The target is an interleukin-8-like protein from Elasmobranchii (sharks and rays).

Target sequence, whose residues carry no prefix: MNSKITVTVIAFFILYLSPTQCTLTIRSRVEPRCQCINYVSEPINPCRMKDIEILPISPHCSQVEVIITLKDGTKVCVDPEASWVKPMIDRLLVQN

Starting antibody Fv, with heavy (H:) and light (L:) chains each numbered sequentially: VH: EVQLVESGGVLVKPGGSLKLSCAASGFKFSVLHMSWVRQTPEKRLEWVATISFDGTYTYYTDDVKGRFTVSRDNARNNLFLQMSHLRSEDTGIYYCSRLYFTGYLDFWGRGTTLTVSS VL: DIQMTQSPTSLSVSVGETVTITCRISENINKNLAWYQQKEGKSPQLLVYAASRLEDGVPSRFSGSGSGTQYSLKINSLQSEDFGNYYCQHEKNLRLTFGGGTKVEIK

Modelled complex:
């Protein structure tokens, strides 16, 4: 196998798996009803994100919702249990 | 590191009052719901109360309604349980617990022991 | 009201045996179920969430499974540090319900 191919693949994974250089905030809020209809399943580059909002379980919605605001103002819903989402949330919860 | 440290558990006579405290650190306390869970001398776990991340909503098991009040101070990262009209069946270890968004308790405090006895 | 029945109430087992603990719930709960381990003199610790997902740091000999109204926690090749109490838990509308517990004793 060509060593150039191996190095390129490793660098690709490092770039996509190292979001710590980008500022991203997390907060919780409550809305009078569930907000999410459709979910984005593909990983989103954290550097394109502005903030993450958690809508925890409440009297108005019996499921947790994770809404990401992108830097262009677009809002998307993601699965809180997705393999790329939960570790990101957990890291943000530790930051003070 | 996430830490939850309960305090205030003592021996109290039936009918008495007591306030439990829980100091939270190592995470954004104001983002998460919190729960109180007690463990009876028979080793059963009993949910006591839940408070929403901002304190707006509170939920209680039926046995404690009207006697217990859960509250939080997000500026100081504290959770509280004010208890009154204590009964012998309130005896147990009281745990402060972090309620993760999807409905499970991912961190538990060390517990504080309440004994209600003559 | 949700009723949770955990069985067995107790087990006496040897190191190396495989243990299965069952939690039955009075309604379908869409895998919203957690398992906790409590060692003697310690606080409970999360083992499994969402019925089958292992919490970080939990040994792979633990596994959760189930759907609908019946869920199980399995301990493959039980180790001496695994003795203690085990509890299932469900959440509905920010109200929590625990199973009655299972005491696992080393024979």
């Amino acid at each position: 196998m060509n060593s150039k191919i191996t190095v390129t693949v490793i660098a690709f994974f490092i770039l996509y798996l190292s979001p710590t250089q980008c500022t991203l905030t997390i907060r919780s809020r409550v809305e009078p009803r569930c907000q999410c209809i459709n979910y984005v399943s593909e990983p989103i580059n954290p550097c394109r994100m502005k903030d993450i909002e958690i809508l925890p379980i409440s009297p108005h919605c019996s499921q947790v919702e994770v809404i990401i605001t992108l830097k262009d103002g677009t809002k998307v819903c993601v699965d809180p249990e997705a393999s790329w989402v939960k570790p990101m949330i957990d890291r943000l919860l530790v930051q003070n | 590191e996430v830490q939850l440290v309960e305090s205030g558990g003592v021996l109290v006579k039936p009918g008495g009052s007591l306030k439990l405290s829980c100091a939270a650190s190592g995470f954004k306390f104001s983002v998460l719901h919190m729960s109180w869970v007690r463990q009876t001398p028979e080793k059963r776990l009993e949910w006591v109360a839940t408070i929403s991340f901002d304190g707006t909503y509170t939920y209680y098991t039926d046995d404690v309604k009207g006697r217990f009040t859960v509250s939080r101070d997000n500026a100081r990262n504290n959770l509280f349980l004010q208890m009154s009209h204590l009964r012998s069946e309130d005896t147990g270890i009281y745990y402060c617990s972090r309620l993760y968004f999807t409905g499970y308790l991912d961190f538990w405090g060390r517990g504080t022991t309440l004994t209600v006895s003559s | 009201d949700i009723q949770m029945t955990q069985s067995p109430t107790s087990l006496s087992v040897s190191v190396g045996e495989t243990v299965t603990i069952t939690c039955r719930i009075s309604e379908n709960i869409n895998k919203n179920l957690a398992w906790y381990q409590q060692k003697e003199g310690k606080s409970p610790q999360l083992l499994v969430y969402a019925a089958s997902r292992l919490e970080d740091g939990v040994p792979s000999r633990f596994s959760g499974s189930g759907s609908g109204t019946q869920y199980s926690l399995k301990i493959n090749s039980l180790q001496s540090e695994d003795f203690g109490n085990y509890y299932c838990q469900h959440e509905k509308n920010l109200r929590l319900t625990f199973g009655g517990g299972t005491k696992v004793e080393i024979k």

All structures and binding outcomes here are predicted from models of the complex, not measured.

## Design 1

What do H:V31F and H:F101L do to the starting sequence? H:Val31, in CDR-H1, touches Leu93 and makes a backbone hydrogen bond to Ser28. H:Phe101, in CDR-H3, packs against hydrophobic Ile54, Val64, Ile89 and Leu93.

Predicted binding is about the same, so the parent sequence stays. H:Phe31 loses the hydrogen bond but spreads across Ile26, Arg27, Ser28 and Leu93, while the smaller H:Leu101 keeps only Ile54 and Val64. Gains and losses may cancel.

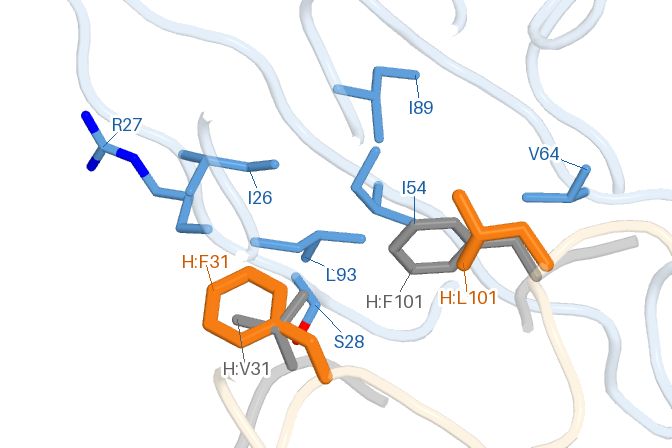
H:V31F and H:F101L near Ile26, Ser28, Ile54, Val64 and Leu93, with old side chains gray, new ones orange and target residues blue. Only one of the repeated predictions is pictured each time, with dashes for its possible hydrogen bonds; the text follows the consensus of the predictions, so the two can differ.

## Design 2

How does H:F27Q fare with L:R53N? H:Phe27 grazes Leu93 and Val94, while L:Arg53, in CDR-L2, forms a salt bridge and a hydrogen bond with Glu81.

The design ranks worse and is dropped. H:Gln27 remains peripheral, neutral L:Asn53 loses both bonds, and H:Tyr100 lets go of Asp90. Either the lost charge pair or the lost ring, which may support CDR-H1, could be responsible.

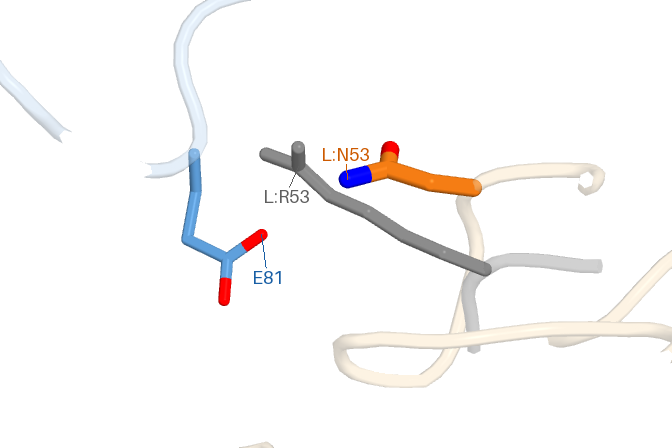
L:R53N beside Glu81.

## Design 3

What if H:F101L is paired with L:N32K? H:Phe101 covers the hydrophobic patch around Ile54, and L:Asn32, in CDR-L1, has no stable contact.

The ranking hardly moves, and the parent sequence is kept. H:Leu101 holds Ile54, Val64 and Ile89 but misses Leu93, and L:Lys32 just brushes Ser62. Leucine seems hydrophobic enough for this background.

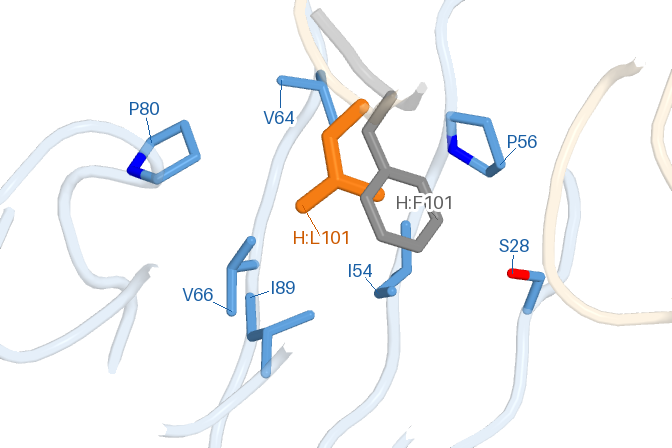
H:F101L among Ile54, Pro56, Val64 and Ile89.

## Design 4

What follows from H:K28F with L:R53N? H:Lys28 bonds to Leu93 backbone to backbone, and L:Arg53 pairs with Glu81.

Predicted binding is essentially unchanged, so neither mutation is kept. H:Phe28 retains the backbone bond and packs on Leu93, Gln95 and Asn96. The salt bridge disappears again, so either it is dispensable or the new packing compensates.

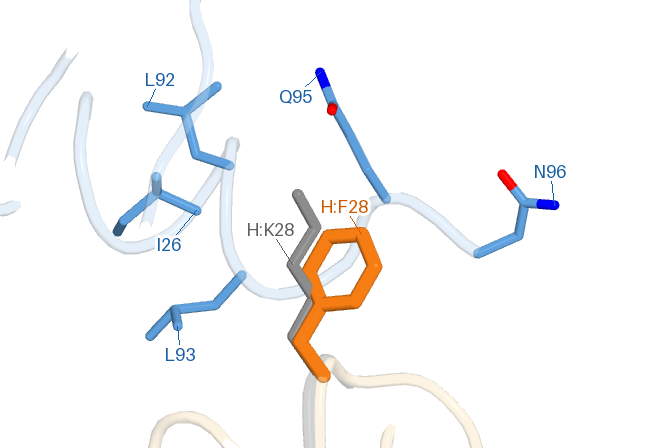
H:K28F beside Leu93, Gln95 and Asn96.

## Design 5

How does the target receive H:V31E and H:F53L? H:Val31 meets Ser28 and Leu93, while H:Phe53, in CDR-H2, lies across Ser28, Arg29, Val30 and Pro56.

The design is predicted to bind far more weakly and is discarded. Its modeled placement is too uncertain to read contacts from. A charge beside Leu93 and the loss of a broad ring are both plausible costs.

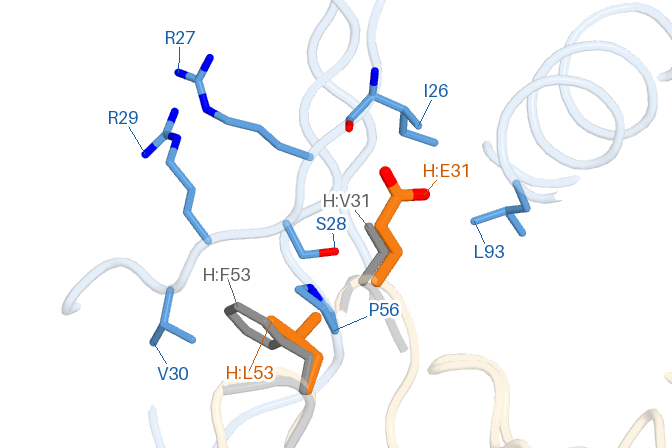
H:V31E and H:F53L laid onto the parent sequence's pose, near Ser28, Arg29, Val30, Pro56 and Leu93.

## Design 6

What comes of H:H33W with L:L94G? H:His33 packs on Pro56 and hydrogen-bonds to the backbone of Ile57, a residue that L:Leu94, in CDR-L3, also touches.

Predicted binding is weaker, and the parent sequence stands. H:Trp33 packs on Pro56 and Ile57 without the hydrogen bond, and L:Gly94 scarcely reaches Ile57. Both changes plausibly loosen the hold on this loop.

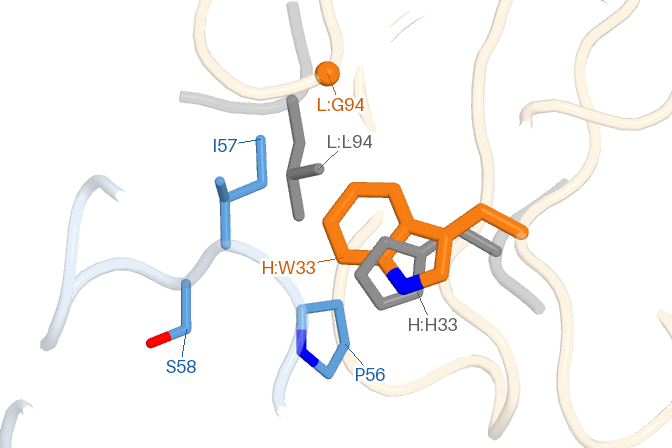
H:H33W and L:L94G around Pro56, Ile57 and Ser58.

## Design 7

What is the effect of H:S30D and H:T102G? H:Ser30 has no lasting target contact, and H:Thr102, in CDR-H3, rests on Val64.

This design is predicted to bind more tightly and becomes the parent sequence. H:Asp30 makes no steady contact and H:Gly102 hardly any, but H:Phe101 gains a backbone hydrogen bond with Ile57, which L:Glu91 now also touches. Glycine may let CDR-H3 settle closer, though the aspartate's share is unknown.

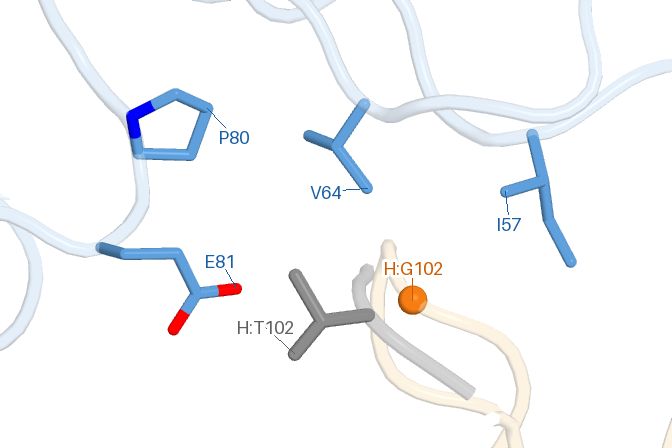
H:T102G near Ile57, Val64, Pro80 and Glu81.

## Design 8

How does H:F101L behave here, alongside H:Y104L? H:Phe101 now packs on Ile54, Pro56, Val64 and Leu93 and bonds to Ile57. H:Tyr104 only skims Lys86.

The pair ranks far worse and is rejected. H:Leu101 picks up Ile89 but loses Pro56, Leu93 and the backbone bond, and the antibody's hydrogen bond to Asp90 and salt bridge to Glu81 vanish. Since H:F101L was tolerated earlier, either H:Tyr104 supports the loop or the new parent sequence depends more on H:Phe101.

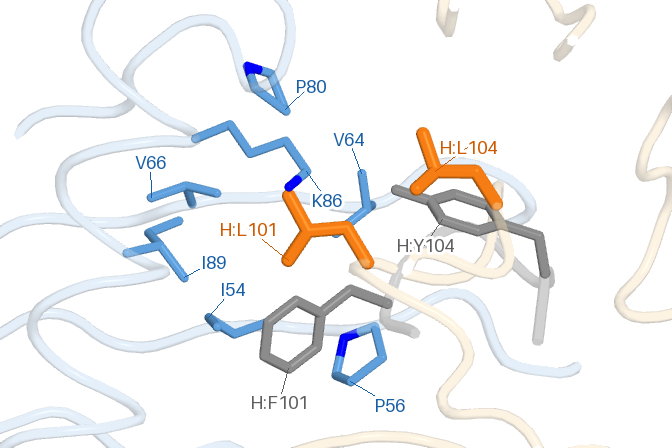
H:F101L and H:Y104L with Ile54, Pro56, Val64, Lys86 and Ile89.

## Design 9

What happens with H:F27P and H:L32G? In CDR-H1, H:Phe27 lightly touches Leu93 and H:Leu32 packs against it.

Predicted binding is much weaker, so the parent sequence remains. H:Pro27 still grazes Leu93, but H:Gly32 loses contact. Beyond that lost packing, a rigid proline and a flexible glycine may unsettle the loop.

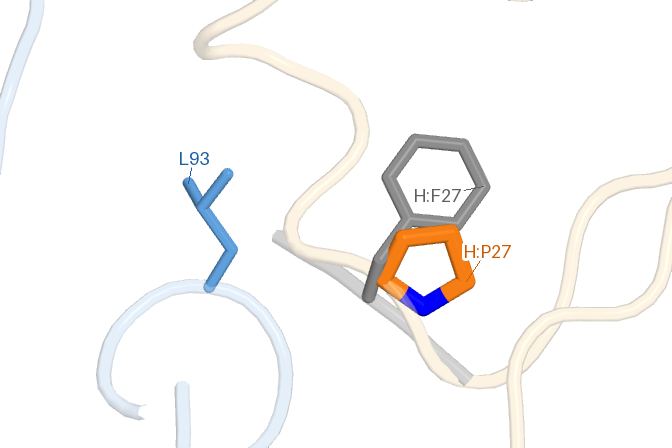
H:F27P beside Leu93.

## Design 10

Where do H:Y59E and H:Y100I lead? H:Tyr59, in CDR-H2, packs on Pro59. H:Tyr100 lies against helical Lys86 and Leu93 and hydrogen-bonds to Asp90.

The design ranks far worse and is set aside. H:Glu59 has no stable contact, H:Ile100 only brushes Leu93, and the Glu81 salt bridge breaks. Neither replacement offers a flat ring, and isoleucine has no hydroxyl for Asp90, which likely explains the loss.

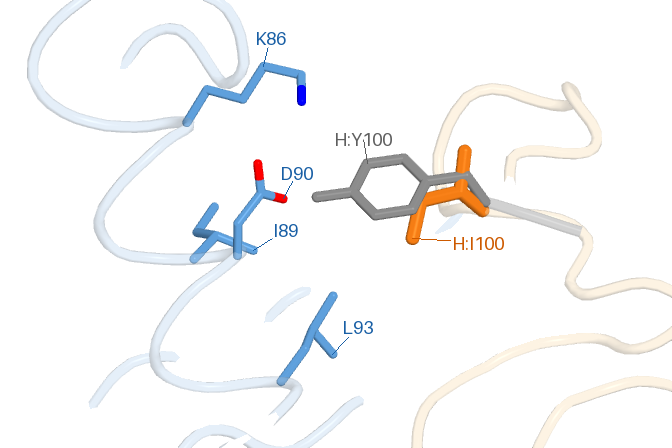
H:Y100I facing Lys86, Ile89, Asp90 and Leu93.

## Design 11

What do H:G26A and L:L94M bring? H:Gly26 sits at the fringe of Leu93 and Val94, and L:Leu94 packs on Ile57.

Predicted binding is stronger, and both mutations enter the parent sequence. H:Ala26 stays marginal, while L:Met94 extends along Ile57, Ser58 and Pro59. Its longer, flexible side chain probably suits this loop, although it is not tested alone.

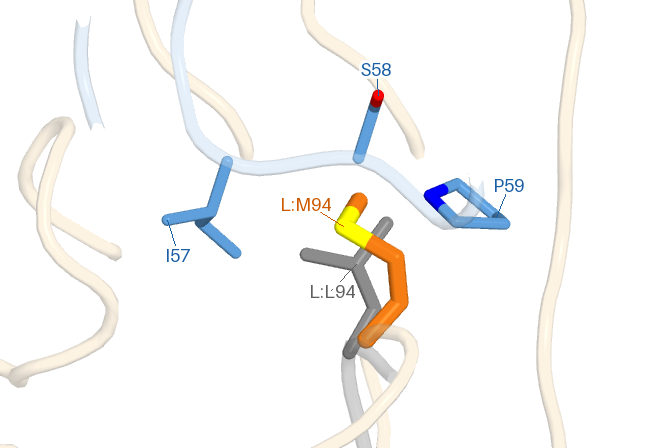
L:L94M along Ile57, Ser58 and Pro59.

## Design 12

How do H:K28Y and H:F101Y compare with the parent sequence? H:Lys28 packs on Ile26 and Leu93, bonding to the latter's backbone, and H:Phe101 covers Ile54, Pro56, Val64, Ile89 and Leu93.

The design is predicted to bind more weakly and is not kept. H:Tyr28 trades Ile26 for Val94 and Gln95. H:Tyr101 hydrogen-bonds to Ser28 but loses Leu93. Burying a hydroxyl in this hydrophobic patch may cost more than the bond repays, though H:Tyr28 could also contribute.

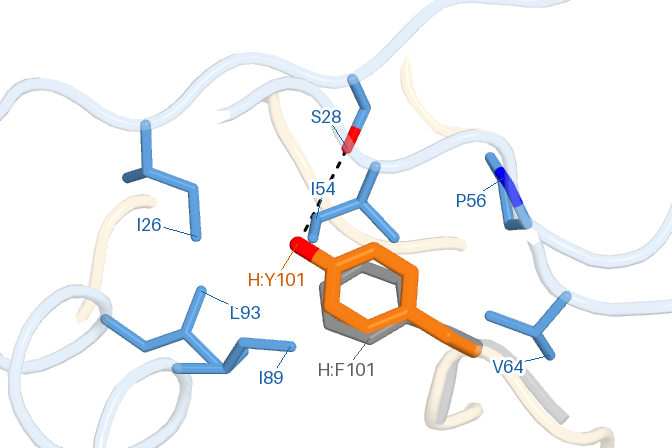
H:F101Y among Ser28, Ile54, Pro56, Val64, Ile89 and Leu93.

## Design 13

What results from H:L32F with L:N32K? H:Leu32 packs on Leu93, while L:Asn32 has no steady partner.

This one ranks better and becomes the parent sequence. H:Phe32 keeps Leu93, L:Lys32 hydrogen-bonds to the backbone of Ser62, and H:Ala26 gains a backbone bond with Gln95. The ring may seat CDR-H1 more snugly. Lysine's reach may help too, though it brought no net gain alongside H:F101L in design 3.

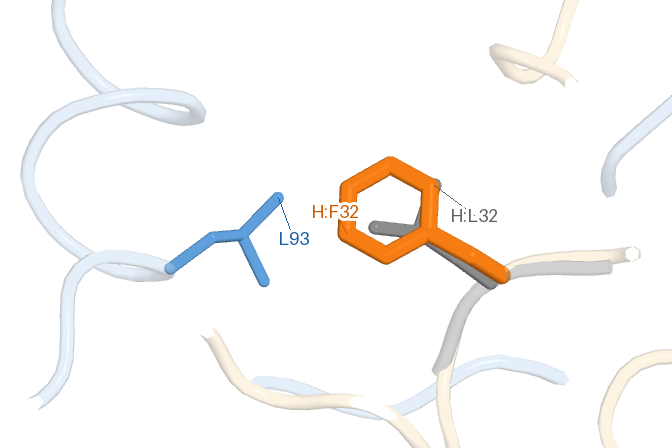
H:L32F against Leu93.

## Design 14

What about H:F27N and H:F53Y? H:Phe27 skirts Leu93, Val94 and Gln95, and H:Phe53 spans Ser28, Arg29, Val30 and Pro56.

The design is predicted to bind much more weakly, leaving the parent sequence in place. H:Asn27 bonds to the backbone of Val94 and H:Tyr53 to that of Val30, but H:Tyr53 leaves Pro56, and CDR-H1 loses its backbone bonds to Leu93 and Gln95. The new polar contacts seem to displace more useful ones.

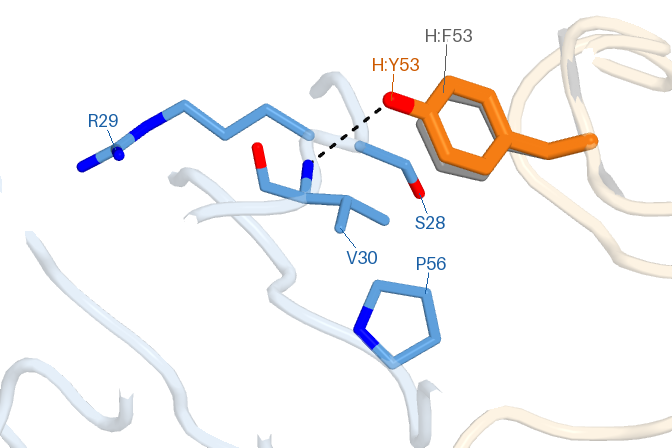
H:F53Y over Ser28, Arg29, Val30 and Pro56.

## Design 15

How does H:V31F combine with H:F53N? H:Val31 packs on Arg27, Ser28 and Leu93, and H:Phe53 covers Ser28 through Val30 plus Pro56.

Predicted binding is far weaker, and both mutations are dropped. H:Phe31 adds Ile26, but H:Asn53 exchanges all the ring's packing for a hydrogen bond to Ser28, and H:Lys28 loses its bond to Leu93. Because H:V31F was tolerated in design 1, H:F53N is the likelier cause.

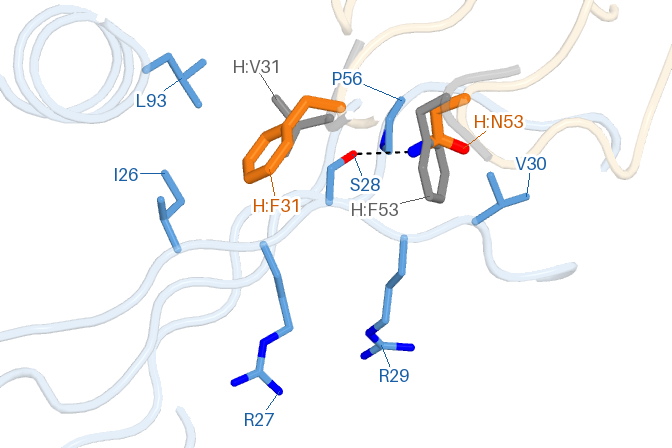
H:V31F and H:F53N near Ile26, Ser28, Val30, Pro56 and Leu93.

## What the predictions favor

Design 13 is the overall best, ranking far better than the start with a confidently modeled interface. It carries H:G26A, H:S30D, H:L32F, H:T102G, L:N32K and L:L94M.

Final sequence: VH: EVQLVESGGVLVKPGGSLKLSCAASAFKFDVFHMSWVRQTPEKRLEWVATISFDGTYTYYTDDVKGRFTVSRDNARNNLFLQMSHLRSEDTGIYYCSRLYFGGYLDFWGRGTTLTVSS VL: DIQMTQSPTSLSVSVGETVTITCRISENINKKLAWYQQKEGKSPQLLVYAASRLEDGVPSRFSGSGSGTQYSLKINSLQSEDFGNYYCQHEKNMRLTFGGGTKVEIK

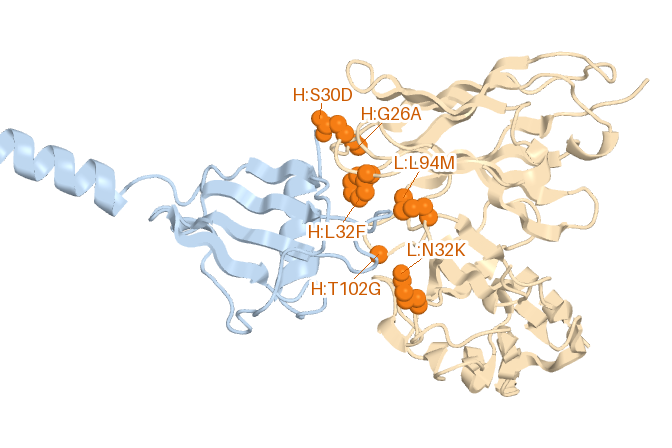
The final complex, with the target pale blue, the binder pale orange and side chains that differ from the start as orange spheres.

Mutations always came in pairs, so preferences at single positions are inferences. The predictions favor aromatic packing at the core: H:Phe101 on the Ile54 and Val64 patch, H:Phe53 across Ser28 to Val30 and Pro56, H:Phe32 on Leu93, and H:Tyr100 on Lys86 with its hydroxyl bonded to Asp90.

The loop from Ile57 to Ser62 appears best held by hydrogen bonds from H:His33, L:Lys32 and the H:Phe101 backbone, with a small H:Gly102 next door and a long, nonpolar L:Met94 alongside. The L:Arg53 salt bridge to Glu81 seems less essential.

The predictions argue against trading core packing for polar groups, or stripping the side chains at H:32 and L:94. They also caution against replacing H:Phe27 or H:Tyr104: these rings hardly touch the target, yet every design that changed one ranks worse.